# Reshaping a nanobody against a response regulator domain

A small, polar serine sits among the hydrophobic side chains of a helix on our target, a response regulatory domain-containing protein. The starting nanobody covers this serine, the helix face around it and the edge of the neighboring loops.

Target sequence: MRIVLAEDNDILRKSLSFFLESKGYNVDQFSDGKDALGAIKNNSYDLILTDINMPGISGMEITQYVRQTLNLDIPVIILTSSGVEQTELDSFDIGANEFIAKPVSPAVLLVRINKLLNVRA

Starting nanobody: QLQLVESGGGLVQPGGSLRLSCEASGFTISDGWMYWYRQAPGKQRELVAFIIGEDFTGYADSVKGRFTISRDNAKNTVYLQMNSLRPEDTAIYYCVTLGFYRADDGPYWGKGTPVTVSS

Folding the sequences together gives this model.
């Protein structure tokens, strides 16, 4: 299972990657949305985990590009700011599968990833 | 509001032990990602250990097997037990948390507690 992790916070990105790899996932991490999108264009990934805000291309823009330009149905999880209402996110109709508020609960994140990858838990 | 206060640093001989504490206020440590970083003179800050979620921990290779991170949710405090200390462990040790997601909220660093390992 290959995951794109797009997160510009170095501390969060590295520890998230460490956690996911400890659970048996292969993680390609990116601090920049353009680099993440470049990797998605050139490689096969099973899930996209992206911060909503990043320099260059946002997680919302990555999702729109994947859905509308690449026509891919790869599961997308967006990490959102604390306090953002789910109904506000739904109004953007961006095509993401899950939104998870920061600070990220590792147990919740893992459950959501397993659900989207159809991995029998 | 959010504060991280490190303590427990000092001078210790090689092979000795120290226990660092990081008391948090302004948030609950069980909800956050907690880290220990260190910075030796003239070096970049480097990850030492982290604890996330209920009990997932990670360590830098250089300290694995010698250092143990833990937390006490009732005291809102994270610990770093440092055993078998070496001169290369000499650094200022920082408690770090990822605060709430906002442009102005983090990562948040404590002021640091110095550790010197020398004979």

Every structure here is computed, and every gain or loss in binding is a prediction rather than a measurement. Residues are numbered sequentially along each chain, not by an antibody scheme. Changes are always made in the binder, and each mutant is compared with the parent, the best design so far.

## The helix face and the adjoining loop

The first mutant, I52R in CDR2, is predicted to impair binding severely. In the parent, I52 rests against the target's P106, a nonpolar side chain meeting a nonpolar ring. The mutant cannot be placed reliably on the target, so we can only infer that a long, charged arginine is a poor partner for that proline.

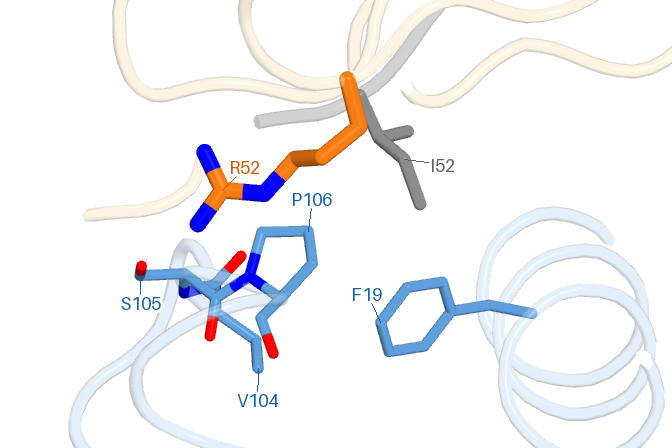
I52R laid onto the parent's pose, with the old side chain in gray, the new one in orange and target residues F19, V104, S105 and P106 in blue. These views use one predicted model apiece and draw its polar contacts as dashes; only those that persist from model to model count as bonds in the text.

For P107R, in CDR3, the predicted effect is also strongly negative. The binder's proline lies against the target's I11, and with arginine no dependable complex emerges. Losing a compact hydrophobic contact could be the cause, as could freeing a backbone that proline restrains.

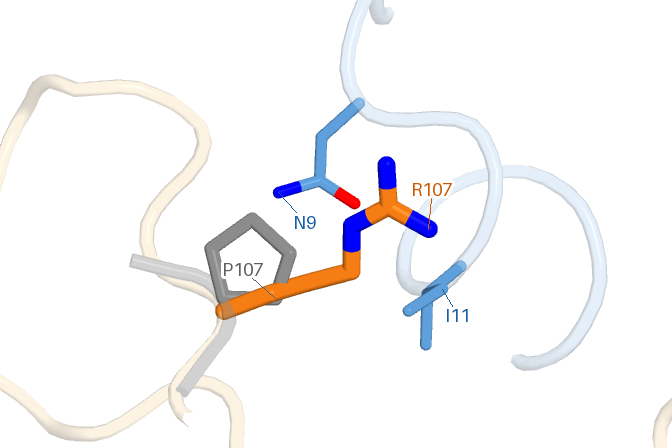
P107R laid onto the parent's pose, beside target residues N9 and I11.

L98Y/F100W enlarges two CDR3 side chains and is predicted to be very harmful. The parent's L98 nestles against target residues I11 and L12, while its F100 only grazes the target's P103. The mutant's placement is uncertain. Crowding is plausible, but we cannot assign the damage to either change.

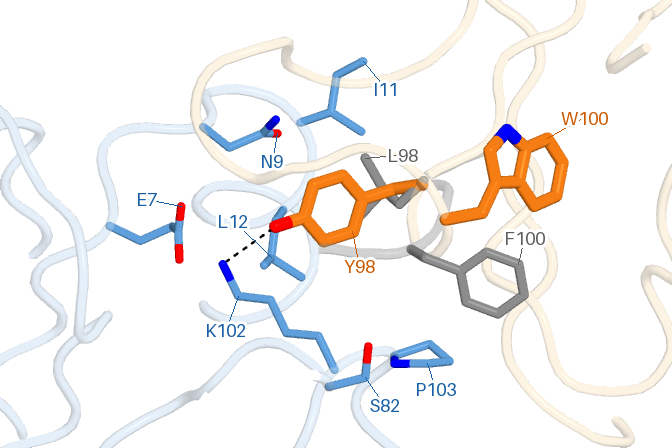
L98Y/F100W among target residues including I11, L12, K102 and P103.

W33Y, in CDR1, is predicted to improve binding. Tryptophan lies across the target's L12, S15, L16 and V104 and forms a hydrogen bond to the V104 backbone. Tyrosine preserves that bond and the packing with L12 and V104, while giving up S15 and L16 and picking up the target's P103.

Both side chains combine an aromatic surface with a hydrogen bond donor, and the smaller one may fit more comfortably between helix and loop. W33Y becomes the parent.

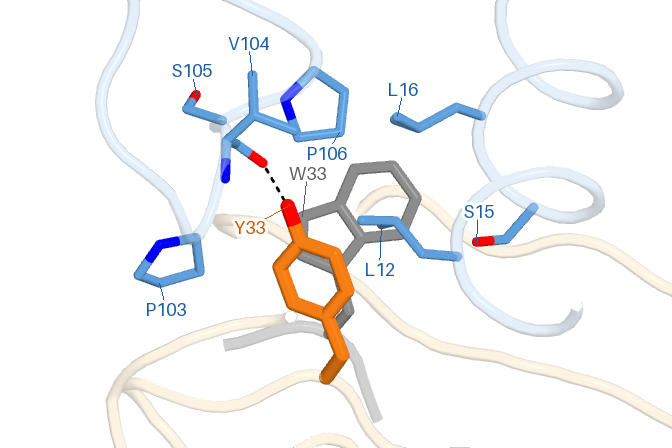
W33Y with target residues including L12, S15, L16, P103 and V104.

Pairing F50Q in CDR2 with L98F in CDR3 is predicted to impair binding greatly. In the parent, F50 covers the target's S15 and F18, and L98 meets I11 and L12 on the same target helix. The mutant has no trustworthy binding arrangement. Removing a ring at one position or adding one at the other could each spoil the fit.

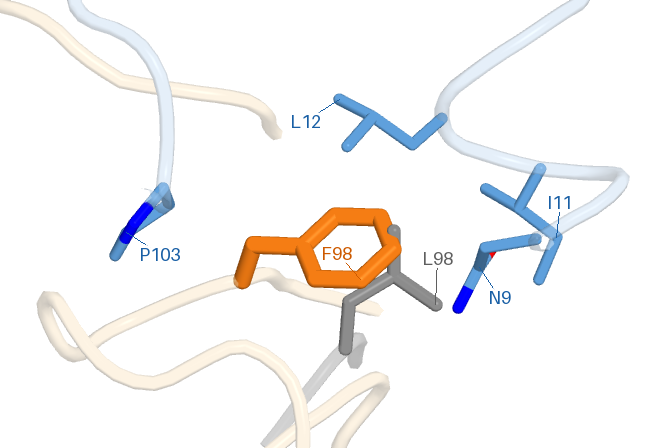
The L98F change, with target residues N9, I11, L12 and P103.

The predicted effect of I52V/Y59S, both in CDR2, is sharply negative. Valine shortens the side chain that reaches the target's P106, and serine removes a ring that just brushes the target's F18. Again, the mutant cannot be positioned with confidence. It is tempting to conclude that valine is too short, but the accompanying Y59S leaves that open.

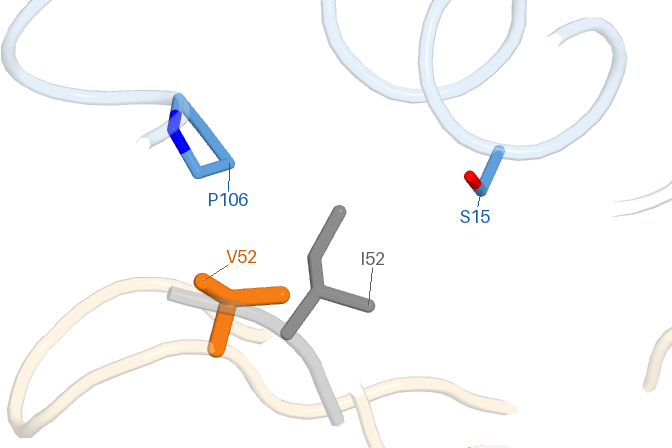
The I52V change, with target residues S15 and P106.

## CDR1 and CDR3 at the rim

I29V/D31G, in CDR1, is predicted to be helpful. Binder position 29 has no persistent contact with the target before or after, and glycine gives up the faint touch of D31 on the target's P103. The other differences lie farther away: in this model the binder's I52 and F56 gain packing against the target's S15 and S22, respectively, while the binder's D105 comes near the like-charged target residue E7.

The smaller residues may let the nanobody settle a little differently, though neither can be credited alone. Both changes join W33Y in the parent.

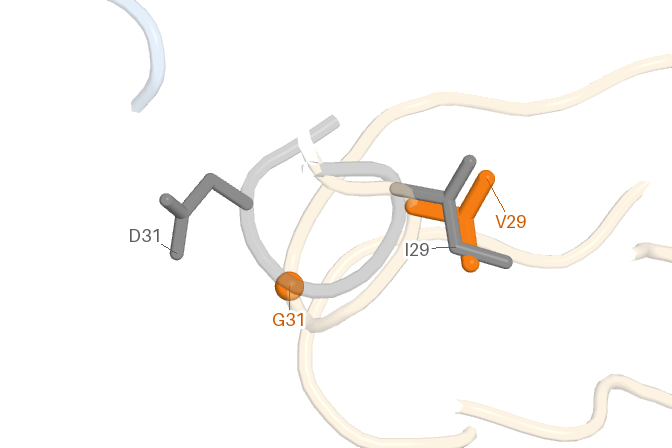
I29V/D31G, with the old binder laid onto the new pose and no target residue close enough to be drawn.

The CDR3 mutant G99Q/A103S/D104G is predicted to improve binding further. Of the old residues, only A103 reaches the target, lightly touching its S81, and none of the new ones makes a lasting contact. Direct contacts do not explain the gain. A shift in loop shape or the removal of a negative charge might contribute. All three changes are carried forward.

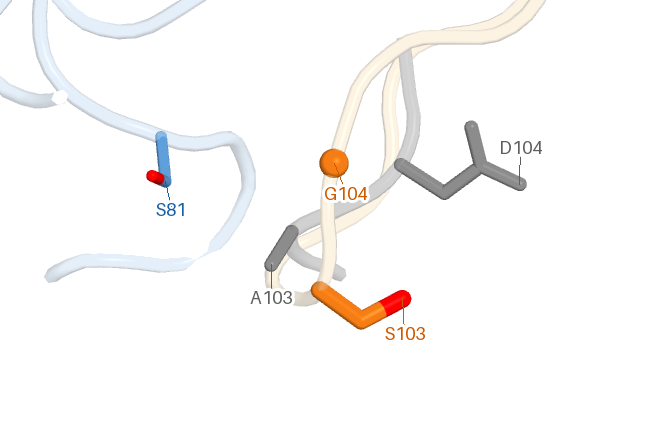
The A103S/D104G changes near target residue S81.

R102F, also in CDR3, is predicted to be harmful. The arginine only skims target residues S81, S82, V84 and E88, whereas phenylalanine packs against the target's L12, K102 and P103. The binder's Y33 also gains contact with the target's P106, and its Y101 forms hydrogen bonds to the target's E7 and D8.

Why do these gains not pay off? In the current parent, the binder's F100 already occupies the target patch of L12, K102 and P103, and in the mutant it loses that packing. The new ring appears to displace an existing one, so always check what a new contact costs elsewhere. The parent keeps R102.

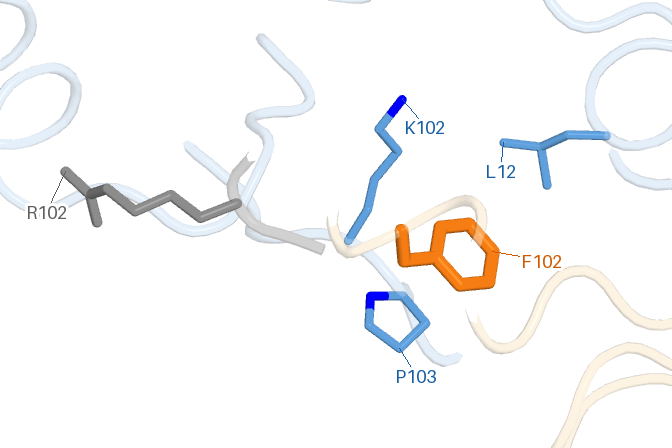
R102F, with the old binder laid onto the new pose, beside target residues L12, K102 and P103.

## CDR2 on the helices, CDR3 beside the serine loop

I52Q is predicted to impair binding heavily. Glutamine replaces the isoleucine that meets the target's P106, and the mutant finds no convincing position. Since glutamine is neutral, charge alone cannot account for both this result and I52R. A need for a suitably shaped nonpolar side chain fits all the mutants at this position.

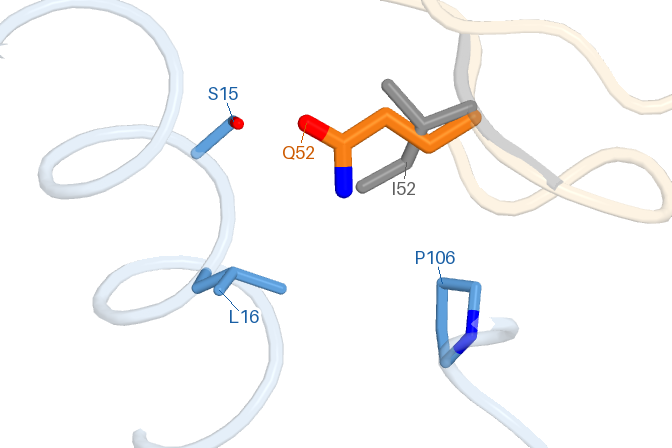
I52Q laid onto the parent's pose, with target residues S15, L16 and P106.

Y101H, in CDR3, is predicted to be harmless, leaving binding about the same. Tyrosine makes only glancing contact with the target's S81, and histidine does likewise with S81 and S82. Such a peripheral position probably has little to lose from exchanging one polar ring for another. With no clear gain, the parent retains Y101.

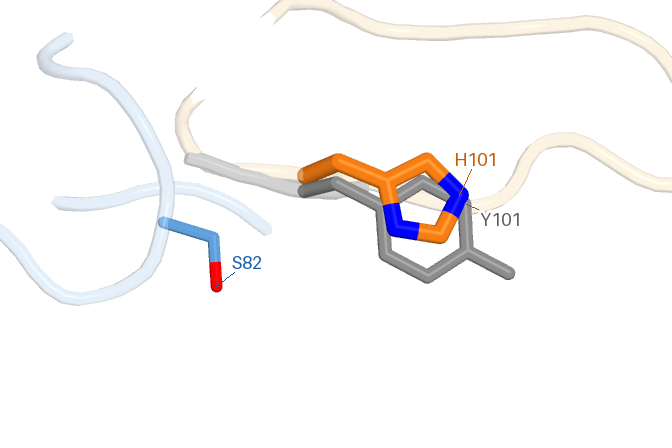
Y101H next to target residue S82.

F50Y adds just a hydroxyl group in CDR2, yet its predicted effect is strongly negative. Tyrosine still lies against the target's F18 but no longer packs against S15. The hydroxyl may lack room or a polar partner, shifting the ring away from the serine. Even a conservative change can be costly in the middle of an interface.

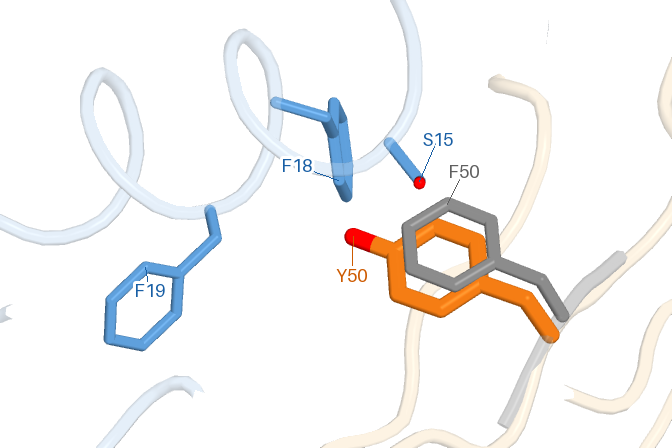
F50Y with target residues S15, F18 and F19.

At the same position, F50L is predicted to impair binding, though less severely. Leucine shows the opposite pattern, holding on to the target's S15 and losing F18. Together these mutants suggest that phenylalanine has the reach and the flat, nonpolar shape to span this turn of the helix. F50 stays.

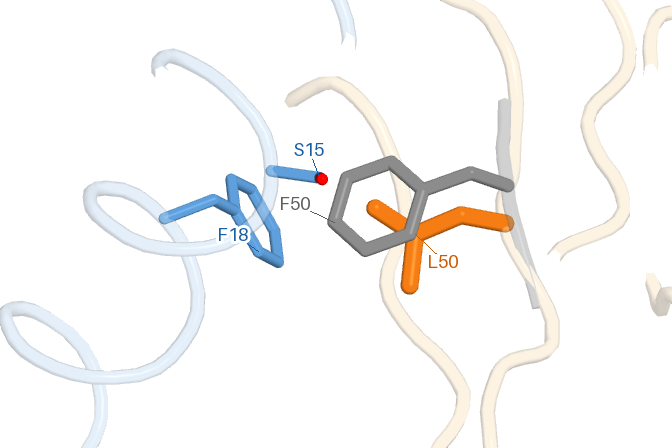
F50L with target residues S15 and F18.

## The hydrophobic center and its charged border

F50E/R102H/D105W is predicted to be highly harmful. Glutamate packs against the target's S15 and forms a hydrogen bond with it, but abandons F18. Histidine loses the light contacts of the binder's R102. In CDR3, the parent's D105 forms a salt bridge with the target's K102 while lying near the acidic E7 and D51. Tryptophan instead packs against the target's K102 and P103, with a backbone hydrogen bond to N9.

As with R102F, the binder's F100 loses its hold on the target's L12, K102 and P103. Another ring may be competing for its place, but the effects of the three changes cannot be separated.

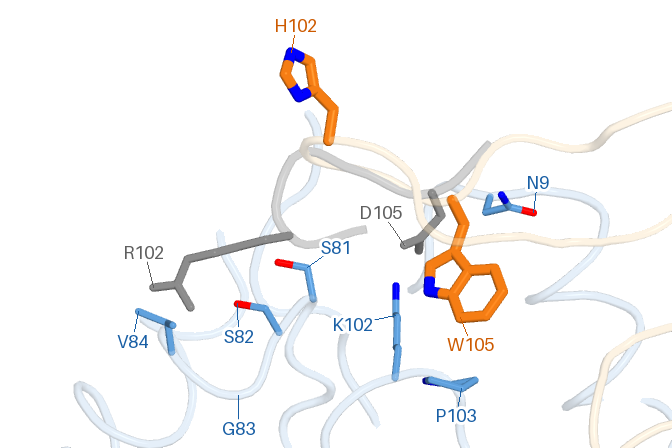
The R102H/D105W changes among target residues including N9, S81, S82, V84, K102 and P103.

For L98S/F100N, the predicted effect is large and negative. These CDR3 residues together cover the target's I11, L12, K102 and P103, and with smaller polar replacements no reliable complex is found. The likely cause is the loss of hydrophobic packing, although the share of each change is unknown.

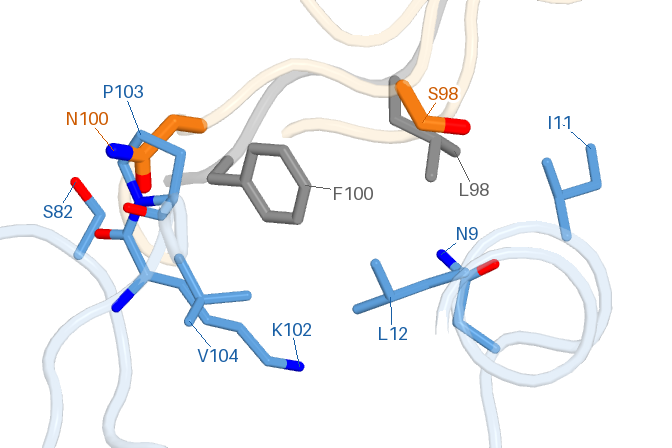
L98S/F100N laid onto the parent's pose, with target residues including I11, L12, K102 and P103.

D105P is predicted to impair binding. Proline sits against the target's N9 and makes a backbone hydrogen bond to it. This removes the negative charge near the target's E7 and D51, but also the salt bridge to its K102. That bridge may be worth more than the repulsion costs, or proline may constrain the loop unfavorably. The parent is unchanged.

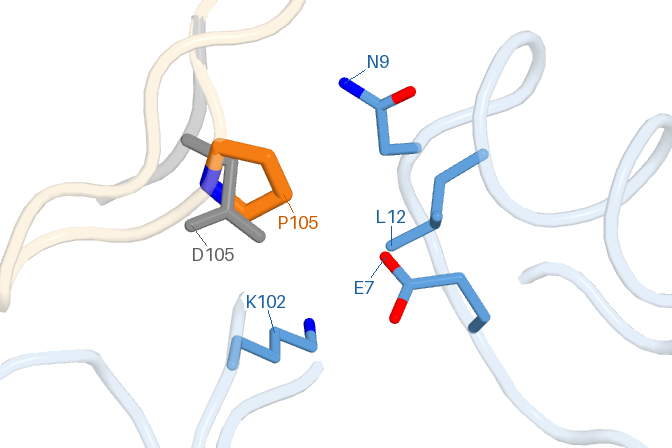
D105P with target residues E7, N9, L12 and K102.

## The whole interface

The best design overall is I29V/D31G/W33Y/G99Q/A103S/D104G. It is predicted to bind far better than the starting nanobody, and its interface is modelled with confidence.

Final nanobody: QLQLVESGGGLVQPGGSLRLSCEASGFTVSGGYMYWYRQAPGKQRELVAFIIGEDFTGYADSVKGRFTISRDNAKNTVYLQMNSLRPEDTAIYYCVTLQFYRSGDGPYWGKGTPVTVSS

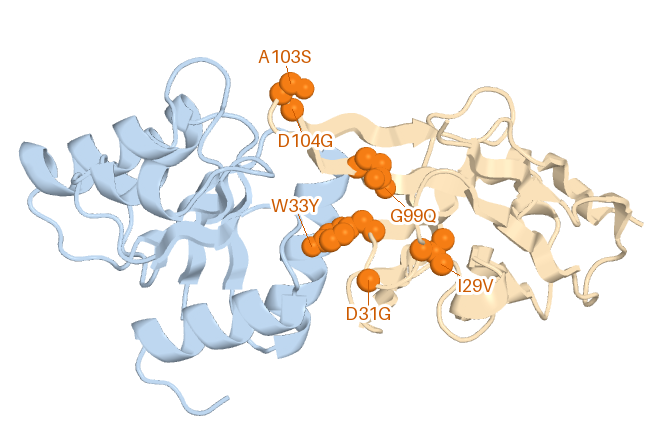
The final complex, with the target in pale blue, the binder in pale orange and the side chains that differ from the start as orange spheres.

The predictions favor a binder that covers the target helix with closely fitted nonpolar and aromatic side chains. Binder residues Y35, L98, P107 and the framework's Y37 gather around the target's I11, with Y35 also forming a hydrogen bond to the target's S15. The binder's F50 spans target residues S15 and F18, its F56 covers F18, F19 and S22, and its I52 meets P106. Phenylalanine is preferred at binder position 50, isoleucine at 52 and proline at 107. Support for L98 comes only from combined changes, and Y35, Y37 and F56 are never varied.

Toward the target's loops, the predictions favor tyrosine at binder position 33, bonded to the backbone of target V104. They also favor keeping the binder's F100 on the target's L12, K102 and P103, and its acidic D105 paired with that same lysine. Room for improvement appears at the rim, where groups of changes in CDR1 and CDR3 help without making direct contacts.

The changes to avoid, by these predictions, are polar or charged residues at the hydrophobic contacts, even an added hydroxyl at binder position 50, and new CDR3 rings that compete for the surface F100 already covers.